# Nanobody variants against the bacterial protein KorC

The site on KorC posed a mixed chemical problem. It consisted mostly of loops, including both ends of the chain, with a few helical residues between them. A binder had to accommodate leucine and isoleucine side chains, polar backbone groups, and acidic and basic residues within one surface.

Target sequence: MSEANIRLECLRPANDGWEQPTGEEVREALKAAGFTGGQAAKALGLGAKGDRTVRRWIGGDSAIPYAAWALLCDFGNLGQIWKKD

Starting nanobody: DVQLVESGGGLVQPGGSLRLSCAASGFTFSSRNMGWFRQAPGKEREFIGAINTKGTVAYYAVSEKGRFTISRDNSKNTLYLQMNSLRPEDTAVYYCAADKDFRFSDRASGYRYWGQGTLVTVSS

This is the structural model for those sequences.
Amino acid sequence: MSEANIRLECLRPANDGWEQPTGEEVREALKAAGFTGGQAAKALGLGAKGDRTVRRWIGGDSAIPYAAWALLCDFGNLGQIWKKD
Amino acid sequence: DVQLVESGGGLVQPGGSLRLSCAASGFTFSSRNMGWFRQAPGKEREFIGAINTKGTVAYYAVSEKGRFTISRDNSKNTLYLQMNSLRPEDTAVYYCAADKDFRFSDRASGYRYWGQGTLVTVSS
């Protein structure tokens, strides 16, 4: 098993220490979910040009919103990060 | 009744290796994210790492990166911790834990079921 490349701070609740994931961390979450960028765009409901939106997140050109990140983490079996302890 | 039982602890010299096991019963093991924690005397429990339900993704505390490996065998209801390059500061009671709400947390409060622990002593 390879070590996960997503910082634990990215898996926290939005108002409790959450850190913006990097493009590489978005790529790792896609890998965990088994998604291509296009599959992620569909699963996240991004609509037309969703493939480009996901590519921009991975490339670091734009920041993934918390809600999209949280849902992607759930698809990737990385937990429901919005839930408080 | 839920049970998590750690084993494999003991005395090991610095630089040595040790593999811990955590046998689970009384719940659906394959549906839970699992974590490893440790507690040295007089200290709070410290997160070591966690592994998702499928065993495909594991996270580690930064300080443990590269020395420790978490794995699971869902067919045997068993969680593992492989510890290499052990140091005296790794001396602690090691606990396995099952997640509470699919949170996949690095915090002890995110876990519902806990083992009783196994002692690891690293000393010459």
């Amino acid at each position: 098993m390879s070590e996960a490349n997503i910082r634990l701070e990215c898996l926290r609740p939005a108002n409790d220490g959450w850190e913006q994931p990097t493009g590489e961390e978005v790529r790792e979450a896609l890998k965990a979910a088994g998604f291509t960028g296009g599959q992620a765009a569909k699963a996240l409901g991004l609509g037309a040009k969703g493939d480009r939106t996901v590519r921009r997140w991975i490339g670091g050109d734009s920041a993934i919103p918390y809600a999209a990140w949280a849902l992607l983490c759930d698809f990737g079996n990385l937990g429901q990060i919005w839930k408080k302890d | 009744d839920v049970q998590l039982v750690e084993s494999g602890g003991g005395l090991v010299q610095p630089g040595g290796s040790l593999r811990l096991s955590c046998a689970a019963s009384g719940f659906t093991f394959s549906s839970r994210n699992m974590g490893w924690f440790r507690q040295a005397p007089g200290k709070e429990r410290e997160f070591i790492g966690a592994i998702n339900t499928k065993g495909t993704v594991a996270y580690y505390a930064v300080s443990e990166k590269g020395r420790f490996t978490i794995s699971r065998d869902n067919s045997k209801n068993t969680l593992y911790l492989q510890m290499n390059s052990l140091r005296p500061e790794d001396t602690a009671v090691y606990y396995c834990a099952a997640d509470k709400d699919f949170r996949f947390s690095d915090r002890a409060s995110g876990y519902r079921y806990w083992g009783q622990g196994t002692l690891v002593t690293v000393s010459s």

All structures and binding outcomes here were predicted computationally, and none was measured. Numbering runs sequentially along each chain and follows no antibody scheme. Every edit was made in the nanobody and compared with the reference, the best design up to that point.

Trial 1. S109D and its predicted consequence for complex formation: a loss. Serine at this CDR3 position had hydrogen-bonded to KorC D85. The variant could not be placed reliably on the target, but repulsion between the two carboxylates was a plausible cause.

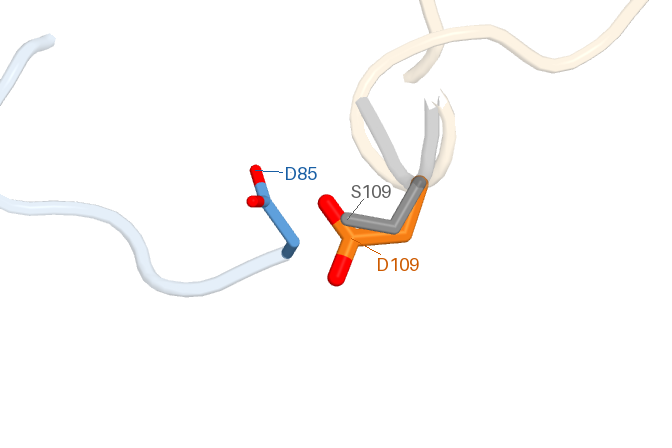
S109D beside KorC D85, with the variant laid onto the earlier pose, the old side chain in gray, the new one in orange and the target in blue. These views use one predicted model apiece and draw its polar contacts as dashes; the text counts only contacts that most of the models share.

Trial 2. Introducing D101Y gave tighter predicted binding. The CDR3 aspartate had rested against KorC K83, whereas the tyrosine lay against K84 and D85. Removing a negative charge near the target's acidic last residue may have helped, although several other contacts also changed. This variant became the reference.

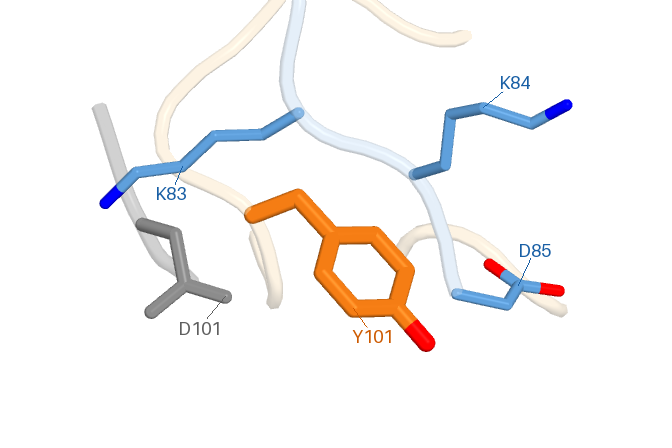
D101Y with KorC K83, K84 and D85.

Trial 3. D106Y appeared to impair modelled binding severely. This CDR3 aspartate had packed against KorC L8 and formed a salt bridge with R12. No dependable pose emerged for the variant, so the lost charge pair and the added bulk remained only likely explanations.

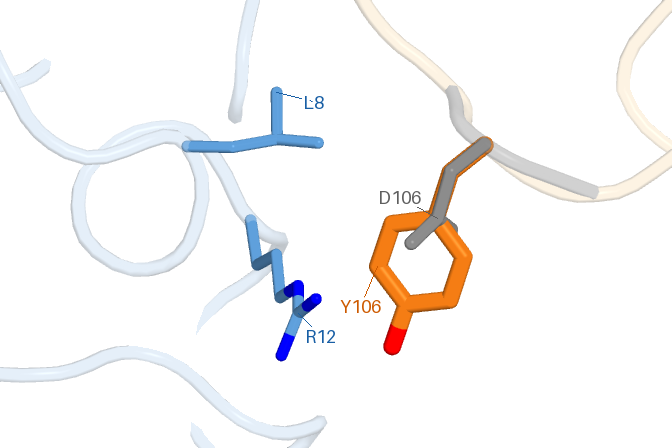
D106Y laid onto the earlier pose, with KorC L8 and R12.

Trial 4. With V57Y installed, the nanobody was predicted to be a far superior binder. Valine in CDR2 had contacted KorC A4 and L78. Tyrosine kept L78, reached S2, I6 and A32, and hydrogen-bonded to the I6 backbone. The pose shifted, and binder N52 and T56 gained hydrogen bonds to the backbones of KorC G76 and A32, respectively. A long ring with a polar tip seemed to suit this mixture of nonpolar surface and available backbone. The edit joined D101Y in the reference.

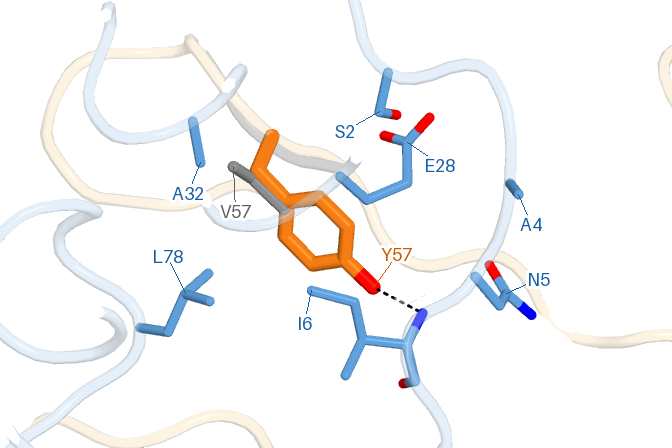
V57Y with KorC residues including S2, I6, A32 and L78, the old binder laid onto the new pose.

Trial 5. Carrying T56W, the modelled complex appeared far less stable than the reference. The CDR2 threonine had both touched KorC A32 and hydrogen-bonded to its backbone. Tryptophan contacted A32 and L78 without that bond, and in the shifted pose binder Y57 lost its own contact with A32. The indole was probably too large for the position.

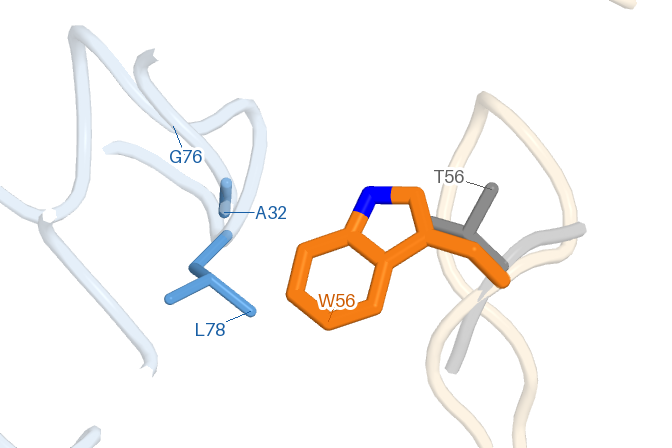
T56W with KorC A32, G76 and L78, the old binder laid onto the new pose.

Trial 6. Y57F and its computed effect on complex formation: a large loss. Without the hydroxyl, the hydrogen bond to the KorC I6 backbone disappeared, and the ring contacted only A4 and L78, as valine had. Binder T56 also came away from KorC A32. This suggested that the hydroxyl helped hold the surrounding loop in place.

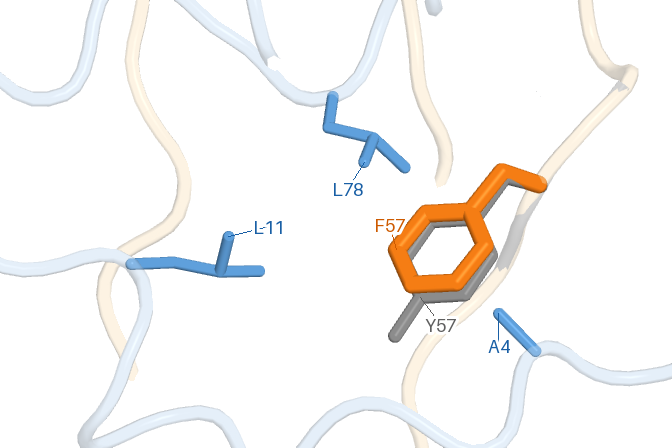
Y57F with KorC A4, L11 and L78, the old binder laid onto the new pose.

Trial 7. Introducing A58L gave much looser predicted binding. The backbone of this CDR2 alanine had hydrogen-bonded to KorC S2. With leucine it paired with the A4 backbone instead, the pose moved, and binder N52 and T56 lost their bonds to KorC G76 and A32. The larger side chain may not have fitted the reference arrangement.

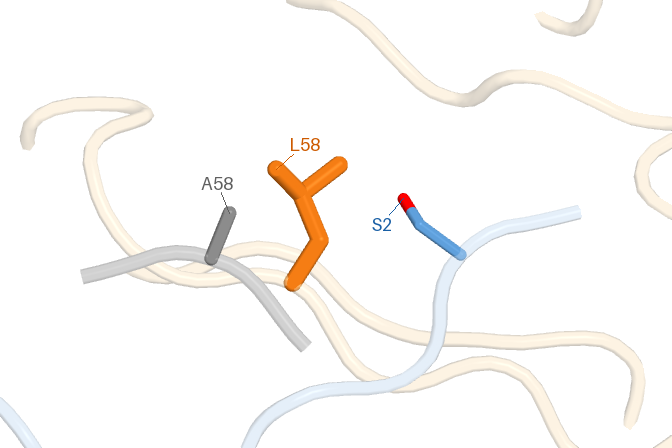
A58L beside KorC S2.

Trial 8. S105I appeared to have little effect on modelled binding. The CDR3 serine had only grazed KorC L8, and isoleucine made no lasting contact, consistent with a position at the margin of the interface. The reference kept serine.

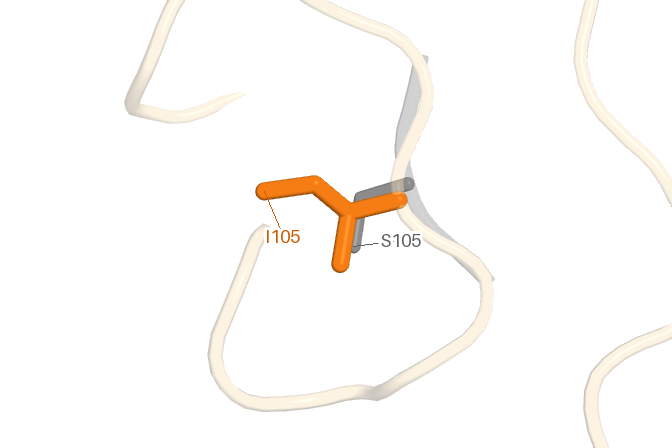
S105I, with no target residue near enough to be drawn.

Trial 9. With A108P installed, the nanobody was predicted to be a far inferior binder. Neither residue made a steady contact with KorC, so the contacts did not explain the result. Proline restricts the backbone and lacks an amide hydrogen, which might have disturbed the shape of CDR3.

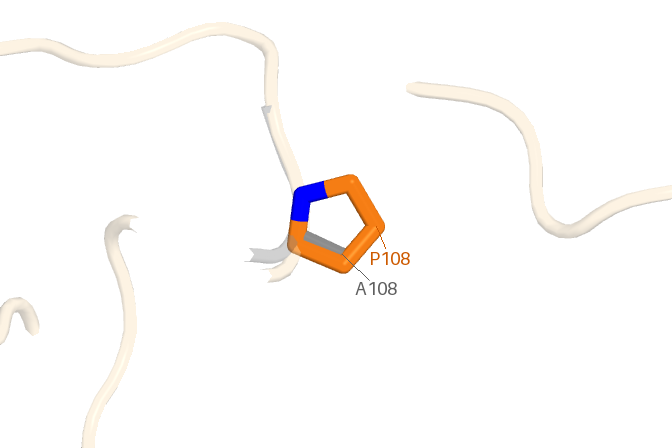
A108P, with the old binder laid onto the new pose and no target residue in range.

Trial 10. Carrying N33I, the modelled complex appeared more stable than the reference. The CDR1 asparagine had brushed KorC N77, while isoleucine had no persistent partner on the target. The contacts left the gain unexplained, though better packing within the nanobody was one possibility. The edit was carried forward with V57Y and D101Y.

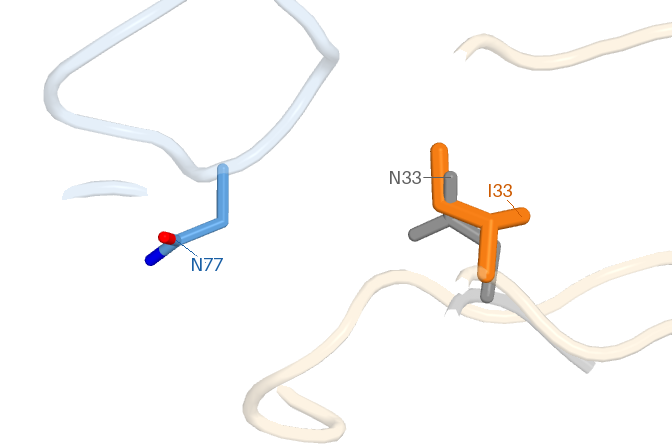
N33I near KorC N77.

Trial 11. T56Y and its predicted consequence for complex formation: a large loss. Tyrosine gave up threonine's hydrogen bond to the KorC A32 backbone and scarcely reached that residue. Its binder neighbours suffered too, with Y57 losing KorC A32 and A58 losing its bond to S2. As with tryptophan, a large ring seemed unable to replace a short hydrogen-bonding side chain.

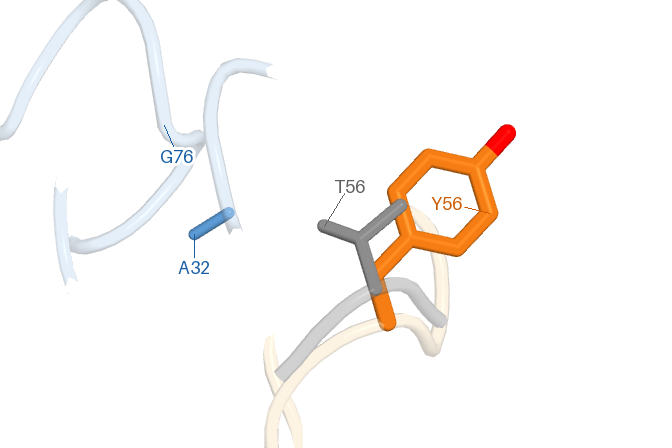
T56Y with KorC A32 and G76.

Trial 12. Introducing Y59N gave much looser computed binding. The CDR2 tyrosine had lain against KorC N5 and L8. Asparagine kept L8 and added a hydrogen bond to the I6 backbone, but the binder shifted and lost its bonds to KorC G76 and A32. The new bond apparently could not compensate for the missing ring and altered pose.

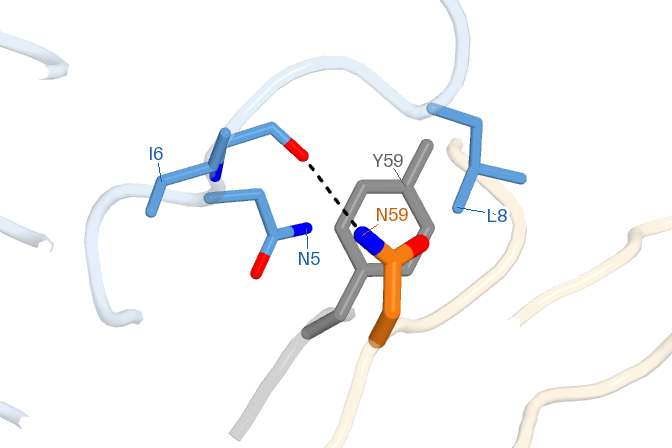
Y59N with KorC N5, I6 and L8.

Trial 13. A58S appeared to leave predicted binding about unchanged. The backbone hydrogen bond to KorC S2 gave way to glancing contacts with S2 and N5. Taken with the leucine result, this suggested that small size mattered more here than that particular bond. Alanine was retained.

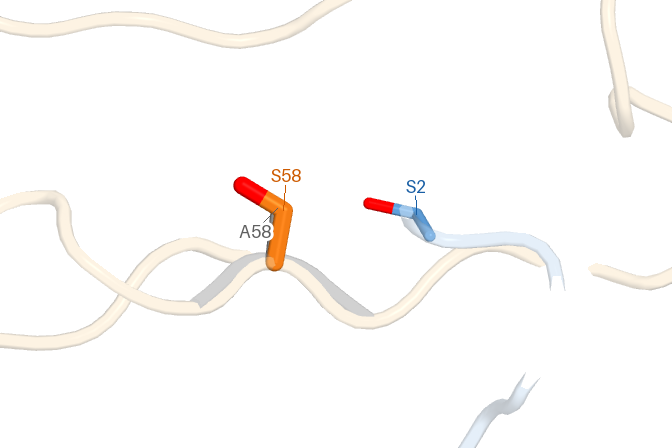
A58S beside KorC S2.

Trial 14. With Y101R installed, the nanobody was predicted to be a roughly equivalent binder. Tyrosine had packed against KorC D85, which arginine only skimmed, forming no salt bridge. Since two such different residues performed alike, the earlier gain at this position may have come mainly from removing aspartate. Tyrosine stayed in the reference.

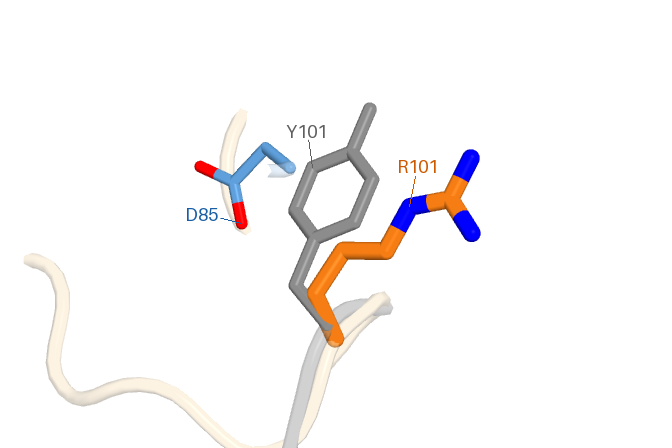
Y101R beside KorC D85.

Trial 15. Carrying F102N, the modelled complex appeared much less stable than the reference. The CDR3 phenylalanine had made only faint contact with KorC G79 and Q80. Asparagine engaged Q80 more fully, through packing and both backbone and side-chain hydrogen bonds, yet CDR2 lost its bonds to KorC G76 and A32. The local gain may have come at the expense of a better arrangement elsewhere.

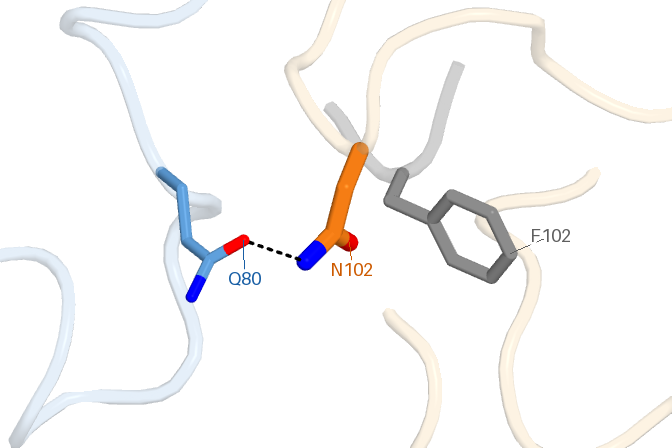
F102N beside KorC Q80.

Trial 16. Y57F, now in a reference containing I33, and its computed effect on complex formation: a large loss. This time the ring kept KorC S2, A32 and L78 and added A4, but it lost both the packing and the hydrogen bond at I6, and the pose moved. With so much packing preserved, the result pointed again to the hydroxyl.

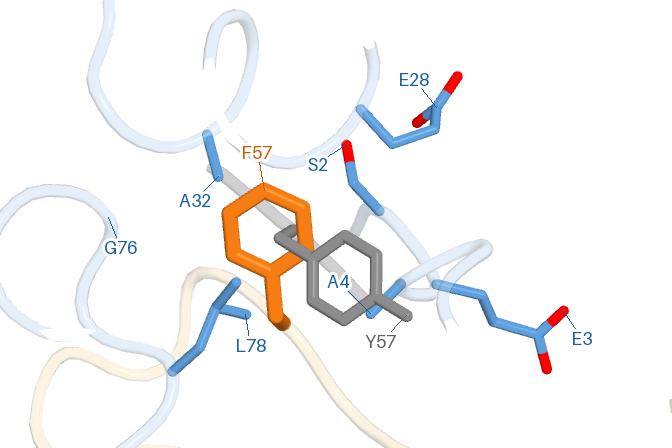
Y57F with KorC residues including S2, A4, A32 and L78.

Trial 17. Introducing Y59F gave looser predicted binding. Phenylalanine left KorC N5 and settled against A4, L8, L11 and L78. The pose changed, again breaking the CDR2 bonds to KorC G76 and A32. The penalty was smaller than with asparagine, suggesting that both ring and hydroxyl contributed, although no hydrogen bond from that hydroxyl to KorC was seen.

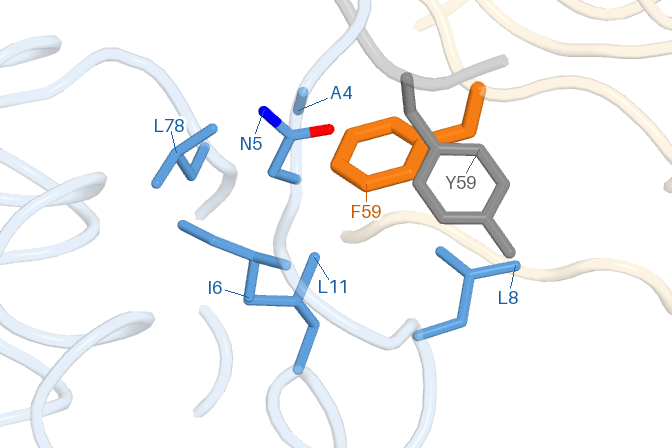
Y59F with KorC residues including N5, L8, L11 and L78.

The best design overall was N33I/V57Y/D101Y. It ranked far above the start in predicted binding, and its interface was modelled with confidence.

Final nanobody: DVQLVESGGGLVQPGGSLRLSCAASGFTFSSRIMGWFRQAPGKEREFIGAINTKGTYAYYAVSEKGRFTISRDNSKNTLYLQMNSLRPEDTAVYYCAADKYFRFSDRASGYRYWGQGTLVTVSS

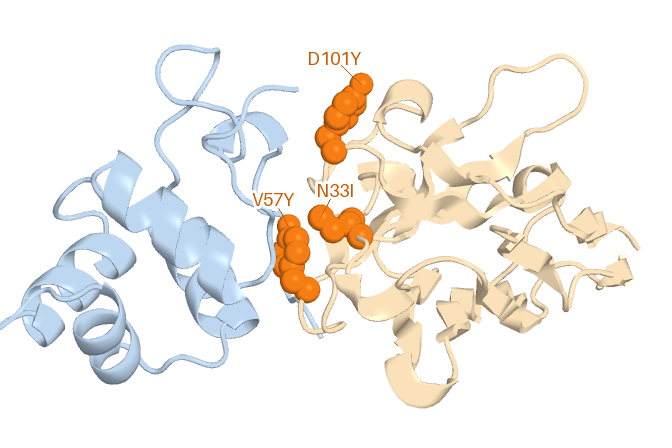
The whole final complex, with KorC in pale blue, the nanobody in pale orange and the side chains that differ from the start as orange spheres.

The predictions favored a binder whose CDR2 hydrogen-bonded to the KorC backbone: N52 to G76, T56 to A32 and Y57 to I6. In that loop they preferred a short polar side chain at 56, tyrosine at both 57 and 59, and a small residue at 58. In CDR3, F104 covered KorC L11 and L78, and R103 formed a salt bridge with D85, though neither was varied. Binder position 101 accepted tyrosine or arginine, and isoleucine was preferred to asparagine at 33 for reasons that remained unclear.

The predictions disfavored large rings at binder position 56, leucine at 58, removal of either CDR2 tyrosine hydroxyl, and aspartate at 101 or 109 near KorC D85. They also favored keeping F102, D106 and A108, each tested against a single alternative. Variants that gained local contacts while giving up the bonds to KorC G76 and A32 consistently ranked lower, so a new contact was best judged together with what it displaced.